# Side-chain swaps in a nanobody against a Peptoniphilus acetyltransferase-domain protein

The nanobody covered a surface where an aromatic and acidic strand runs into a turn, flanked by a polar loop and the end of a helix. That surface belongs to the target, an N-acetyltransferase domain-containing protein from Peptoniphilus. All structures and binding changes described here were predicted by a computational model, and none was observed experimentally.

Target sequence: MRGFFIGYKDTKQKRKEKLMNIQNDGKQFYVGDASDPKAFLAYEYVDEHTVRAYHTVTKKEMQGQGMAWKLYAAFMDFVKKENLKVRPDCSYVKKKMEASEEDRPYLAE

Starting nanobody: QVQLQESGGGLVQTGGSLRLSCKASGRTSSIKLMAWSRQAPGKQREFVASINWNDGSPYYSGSVKGRFTVSRDNAKETVYLQMNDLKPEDSAVYYCAARPQIGNPFRIELYDYWGRGTQVTVSS

Predicted structure:
Amino acid sequence: MRGFFIGYKDTKQKRKEKLMNIQNDGKQFYVGDASDPKAFLAYEYVDEHTVRAYHTVTKKEMQGQGMAWKLYAAFMDFVKKENLKVRPDCSYVKKKMEASEEDRPYLAE
Amino acid sequence: QVQLQESGGGLVQTGGSLRLSCKASGRTSSIKLMAWSRQAPGKQREFVASINWNDGSPYYSGSVKGRFTVSRDNAKETVYLQMNDLKPEDSAVYYCAARPQIGNPFRIELYDYWGRGTQVTVSS
């Protein structure tokens, strides 16, 4: 229910978004500079209903912070909001999706 | 805040080619996606092609893939649609569209700014 506590939940969500500082430029979810990101998950639309996730990189300076998982989570949030299917052309994304009961239905055939 | 002007339409024979242009003006720095759509009489407006404004990545409907090419000239703030091997079923008013948000490049209903259109007629 959305009473006074709705405001509290919205504030927490805004803080989570700022803390992660993950951006989406239409071809990648990333942190840092779009032209030379410190970590990213690259994707592209292959048709109206499908994206492929084809590359993930986390530079050494970003390792140990769960950054690959955070990028994956942001990407899957986007997939679910847009009602898309995923072709996981990247081993990291493939493994994460196949291991998740919640995410597995979004795998493209 | 963004104005779009199409040009380059006309009459062409089956198998022929045309190149459409769409000049953007106004707050063009806000644009993230540009698209072409078309509408024939009595039909719904349909997606033709789009292009990512920043990196030039193109997207095509299945009906035009391999025959049409979308491109962008940053210096002229213009997007083009090269239409080759034209067929009578390509006859339509072609509209240019722009979107200031990242999103699905295939869904024309999500585009905010639209031009007035340019007529393309392909004769038998």
């Amino acid at each position: 229910m959305r009473g006074f506590f709705i405001g509290y939940k919205d504030t927490k969500q805004k803080r989570k978004e700022k803390l992660m500082n993950i951006q989406n430029d239409g071809k990648q979810f990333y942190v840092g500079d779009a032209s030379d990101p410190k970590a990213f998950l690259a994707y592209e639309y292959v048709d109206e209903h499908t994206v492929r996730a084809y590359h993930t990189v986390t530079k050494k300076e970003m390792q140990g912070q769960g950054m690959a998982w955070k990028l994956y989570a942001a990407f899957m949030d986007f997939v679910k909001k847009e009602n898309l299917k995923v072709r996981p052309d990247c081993s990291y994304v493939k493994k994460k999706m196949e291991a998740s009961e919640e995410d597995r239905p979004y795998l493209a055939e | 805040q963004v104005q779009l002007q199409e040009s380059g339409g006309g009459l062409v024979q089956t198998g022929g080619s045309l190149r459409l242009s769409c000049k953007a003006s106004g707050r063009t720095s806000s644009i993230k996606l540009m698209a072409w759509s078309r509408q024939a009489p009595g039909k719904q407006r349909e997606f033709v092609a789009s292009i990512n404004w920043n990196d030039g990545s193109p997207y095509y409907s299945g009906s035009v893939k391999g025959r049409f090419t979308v491109s962008r000239d940053n210096a002229k703030e213009t997007v083009y649609l090269q239409m080759n091997d034209l067929k009578p079923e390509d006859s339509a008013v072609y509209y240019c569209a722009a979107r200031p948000q990242i999103g699905n490049p295939f869904r024309i209903e999500l585009y905010d700014y639209w031009g007035r259109g340019t007529q393309v007629t392909v004769s038998s």

Residues are numbered sequentially along each chain, not by an antibody scheme. Every swap was made in the binder, and each round was compared with the baseline, the best design up to that point.

## 1. F106V and R107T

The CDR3 swaps F106V and R107T were predicted to weaken binding greatly. Binder F106 had lain along target Y45, V46, D47 and E48, while R107 formed a salt bridge with E48. The variant could not be placed reliably. Losing both a broad ring and a charge pair may explain this, although their shares could not be separated.

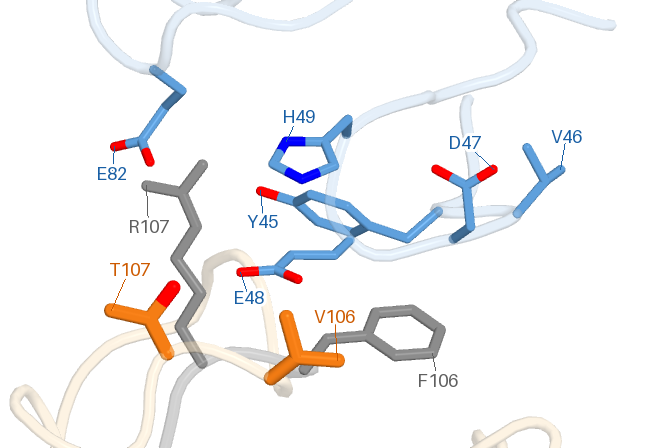
F106V and R107T laid onto the earlier pose near target Y45 to E48, with old side chains gray, new ones orange and target residues blue. The close-ups each come from a single predicted structure, whose polar contacts are dashed; the text goes by what most predictions agree on, which may be fewer bonds.

## 2. Y59S and F106W

With Y59S in CDR2 and F106W in CDR3, predicted binding was weaker. Binder Y59 had only grazed target Y45, whereas F106 covered Y45 through E48. No dependable pose emerged, so the contacts could not show whether removing one ring or enlarging the other was responsible.

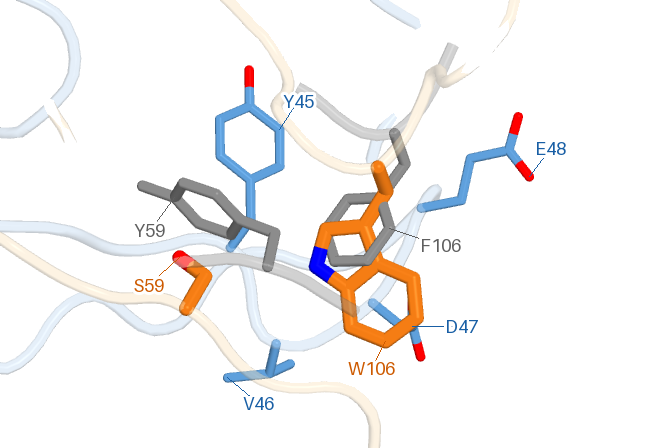
F106W and Y59S near target Y45, V46, D47 and E48.

## 3. Q101R and F106W

Pairing Q101R with F106W, both in CDR3, was predicted to strengthen binding greatly, and this design became the baseline. Neither Q101 nor R101 touched the target consistently. W106 rested against target Y45, D47 and E48, without the old contact to V46.

The interface also changed elsewhere. Binder N52 gained a hydrogen bond to the backbone of target D25, Y59 settled against target Y45, and R99 formed a salt bridge with target E82. Binder N104 and R107 stopped packing against Y45 and E48, respectively. The loops appeared to have reseated, but this round alone could credit neither swap. Since F106W was tolerated here, Y59S became the likelier liability in round 2.

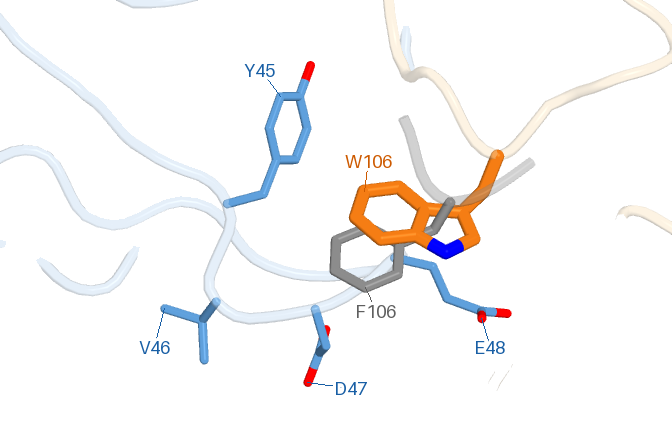
F106W beside target Y45, V46, D47 and E48.

## 4. D55I

D55I, in CDR2, made the nanobody more likely to bind, by the model, and was carried into the baseline. A salt bridge to target K27 gave way to packing against the same lysine. Lysine has a long hydrocarbon stem, and covering it may be worth more than an exposed charge pair that competes with water.

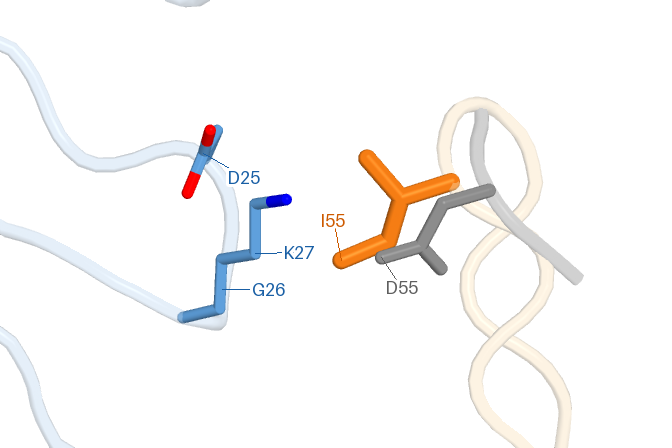
D55I beside target D25, G26 and K27.

## 5. I102L and R107V

Predicted binding was much weaker after the CDR3 swaps I102L and R107V. Binder I102 had spanned target N24, D25 and G26, but leucine missed G26, which binder I55 now touched. R107 had brushed target K81, E82 and N83, and valine made no lasting contact. Altered branching at 102 or the loss of a positive charge near an acidic surface could each have contributed.

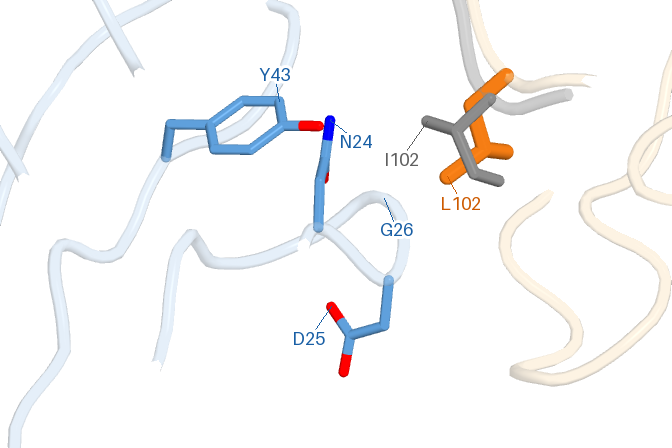
I102L near target N24, D25, G26 and Y43.

## 6. I55Y and N104I

I55Y in CDR2 and N104I in CDR3 produced a design that was far inferior by the score. Binder I55 had leaned on target K27. N104 had hydrogen-bonded to the backbone of target E48 and lain against E82, bonding to it through its own backbone. The variant's pose was uncertain. Isoleucine cannot make side-chain hydrogen bonds, which offered one explanation, but the bulkier tyrosine may also have mattered.

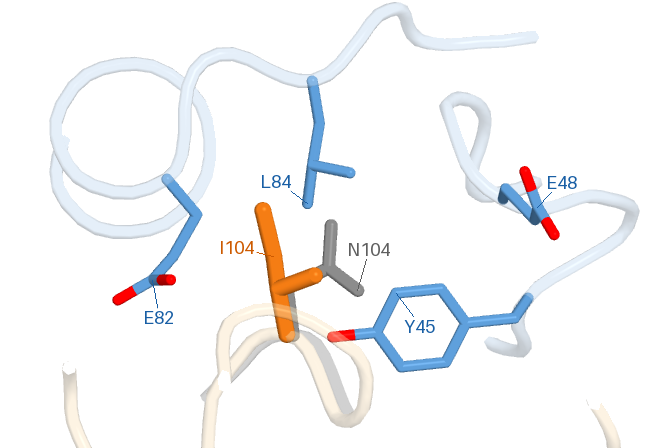
N104I among target Y45, E48, E82 and L84.

## 7. I102Y

On its own, I102Y in CDR3 was expected to hurt binding. Tyrosine touched target N24, D25 and G26 just as isoleucine had, so the contacts did not explain the decline. A compact aliphatic side chain may simply fit this loop better.

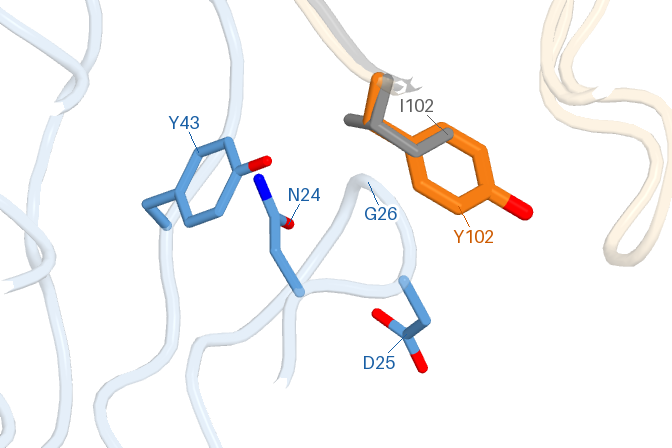
I102Y near target N24, D25, G26 and Y43.

## 8. W106F

The CDR3 reversion W106F was predicted to weaken binding. Phenylalanine still met target Y45, D47 and E48, and binder N104 regained contact with Y45. However, the salt bridge from binder R99 to target E82 disappeared, as did the backbone hydrogen bonds from binder G103 to Y45 and from N104 to E82. This isolated a benefit of tryptophan, whose larger ring may position the rest of the loop for those bonds.

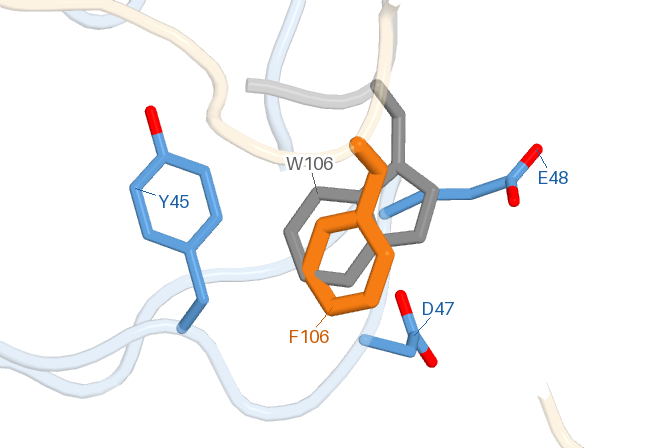
W106F beside target Y45, D47 and E48.

## 9. P105A

P105A, in CDR3, left the nanobody much less likely to bind, by the model. Binder P105 had sat against target Y45, and the alanine variant had no trustworthy pose. Proline both stacks well on aromatic rings and restricts the backbone, so the swap probably removed a contact and loosened the loop.

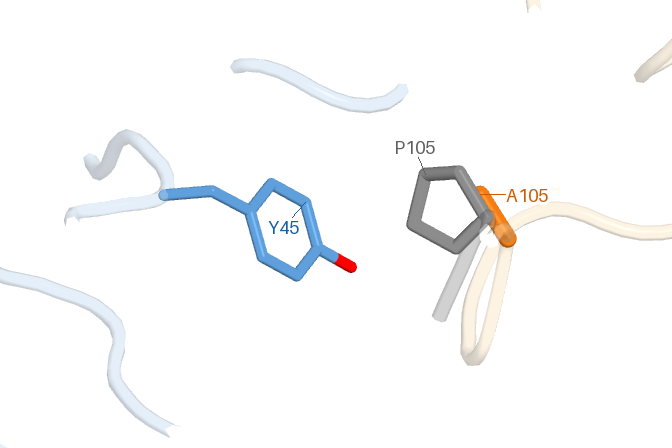
P105A laid onto the earlier pose beside target Y45.

## 10. G103H and P105F

Together, G103H and P105F in CDR3 were expected to hurt binding severely. Both original residues had engaged target Y45, G103 by a backbone hydrogen bond and P105 by packing. The model could not settle on a placement. Glycine and proline often shape tight turns, and two bulky rings may have disrupted this one.

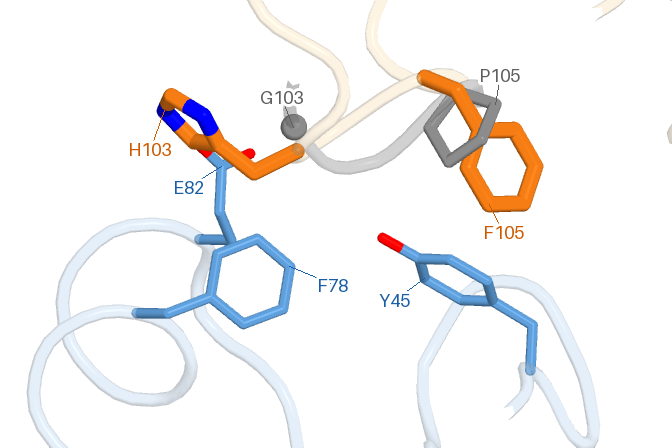
G103H and P105F laid onto the earlier pose near target Y45, F78 and E82.

## 11. I55D and R99G

When I55D in CDR2 was combined with R99G in CDR3, predicted binding was weaker. D55 restored the salt bridge with target K27, while G99 lost the one with target E82. Binder R107 paired with E82 instead, and I102 slipped off target G26. Round 4 had already favored isoleucine at 55, so the cost of removing R99 remained unclear.

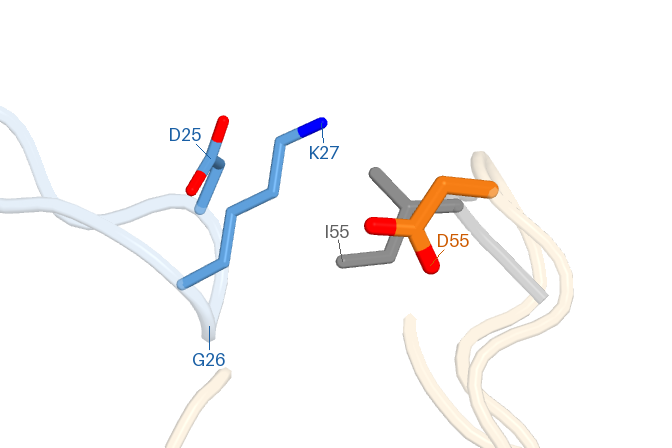
I55D beside target D25, G26 and K27.

## 12. N104A

The single CDR3 swap N104A was predicted to weaken binding sharply. Binder N104 had linked the backbone of target E48 with E82, and the variant lacked a reliable pose. Because alanine adds no bulk, the result suggested that the asparagine amide itself mattered, consistent with round 6.

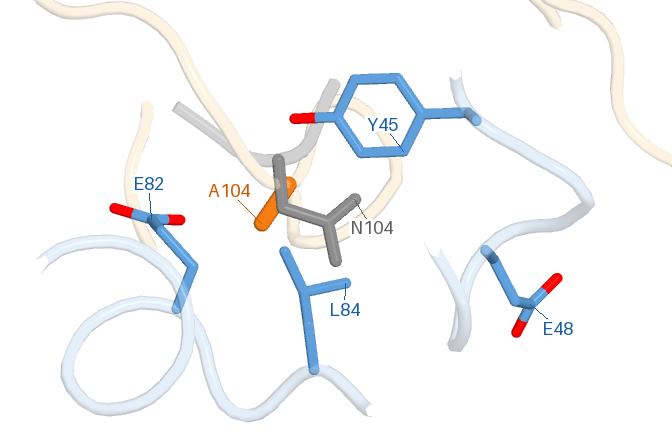
N104A laid onto the earlier pose among target Y45, E48, E82 and L84.

## 13. G103L

With G103L alone in CDR3, the design was far inferior by the score. The backbone of binder G103 had hydrogen-bonded to target Y45, and no convincing complex was obtained with leucine. The position may lack room for a side chain or require backbone angles that favor glycine.

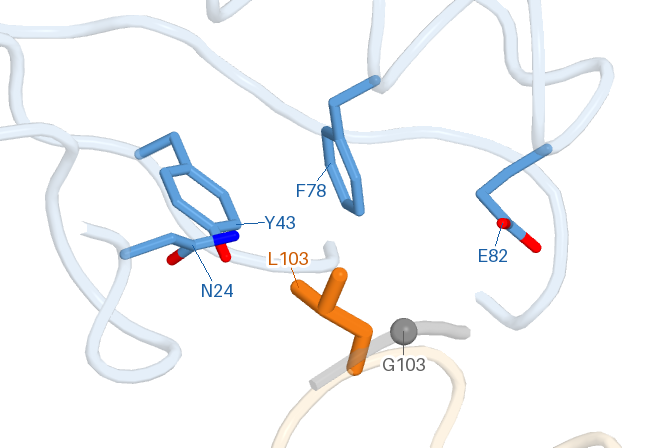
G103L near target N24, Y43, F78 and E82.

## 14. Y59L and I102L

Y59L in CDR2 and I102L in CDR3 made binding much less likely, by the model. Binder L59 still touched target Y45, and N104 gained packing and a backbone hydrogen bond there. L102, however, reached only target D25, losing N24 and G26. As in round 5, leucine covered less of that loop, though losing the ring at 59 may have added to the penalty.

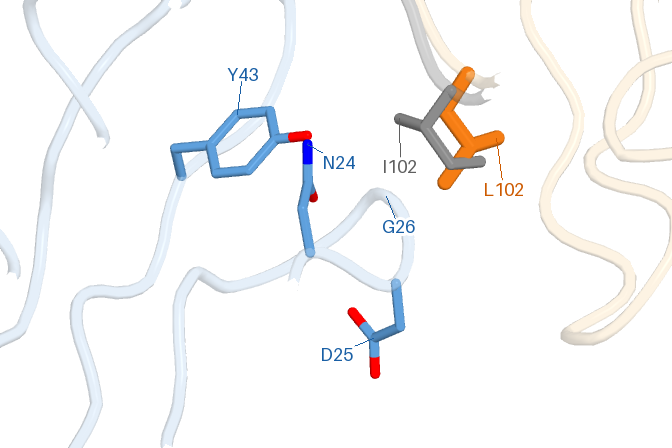
I102L near target N24, D25, G26 and Y43.

## 15. I102M and G103R

The adjacent CDR3 swaps I102M and G103R gave much weaker predicted binding. Binder I102 had covered target N24 to G26, and G103 had bonded to Y45, but the variant's position was unresolved. Given round 13, replacing glycine could have been enough, leaving the effect of methionine unknown.

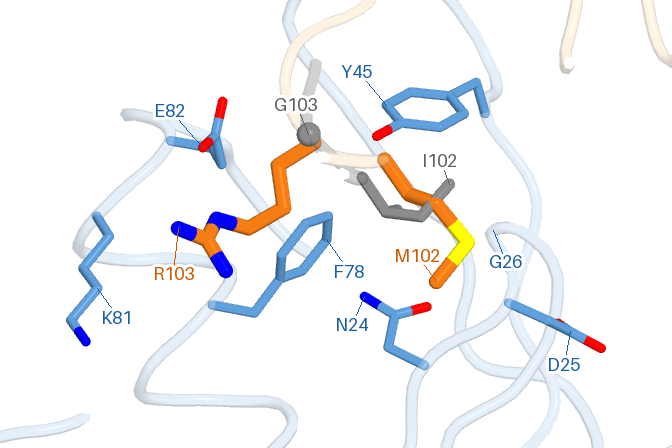
I102M and G103R laid onto the earlier pose near target N24 to G26, Y45, F78 and E82.

## 16. P105Y and L110I

P105Y with L110I, both in CDR3, was expected to hurt binding badly. Binder P105 had rested on target Y45, whereas L110 only skimmed target E82. The model offered no firm pose. Loss of proline was the likelier cause in light of round 9, but the swaps were not separated.

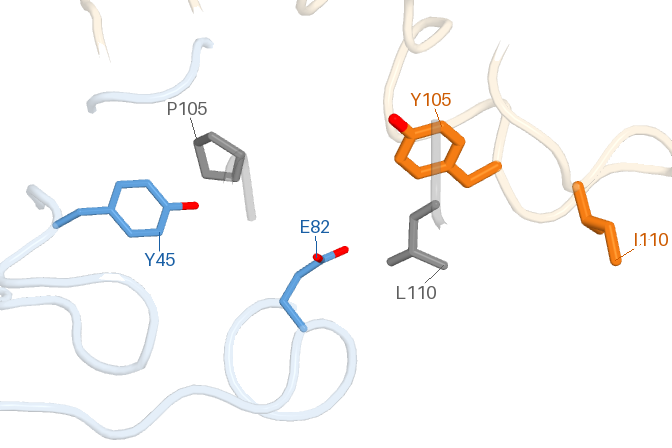
P105Y and L110I laid onto the earlier pose near target Y45 and E82.

## Best design and the preferences of the target

The best design was the baseline from round 4, carrying D55I, Q101R and F106W. Its modelled interface was confident, and its predicted binding was much stronger than that of the starting nanobody.

Final nanobody: QVQLQESGGGLVQTGGSLRLSCKASGRTSSIKLMAWSRQAPGKQREFVASINWNIGSPYYSGSVKGRFTVSRDNAKETVYLQMNDLKPEDSAVYYCAARPRIGNPWRIELYDYWGRGTQVTVSS

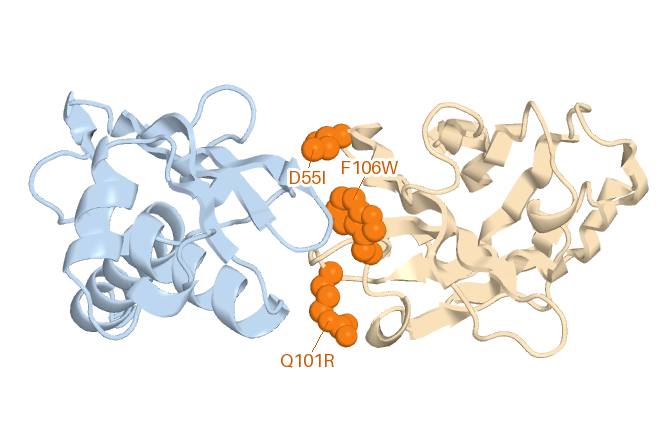
The whole final complex, with the target pale blue, the binder pale orange and side chains that differ from the start as orange spheres.

The predictions favored a CDR3 segment fitted around target Y45: glycine at binder 103 for a backbone hydrogen bond, asparagine at 104 to link target E48 and E82, proline at 105 against Y45, and tryptophan at 106 across Y45, D47 and E48. On the neighboring target loop, they favored isoleucine at binder 102 over N24 to G26, and isoleucine rather than aspartate at 55 against K27.

Binder Y59 against target Y45, R99 paired with E82, and N52 bonded to the backbone of D25 completed the interface, although none was tested alone, nor was R101. By the model, the changes most to avoid were adding a side chain at 103, removing the amide at 104 and replacing the proline at 105.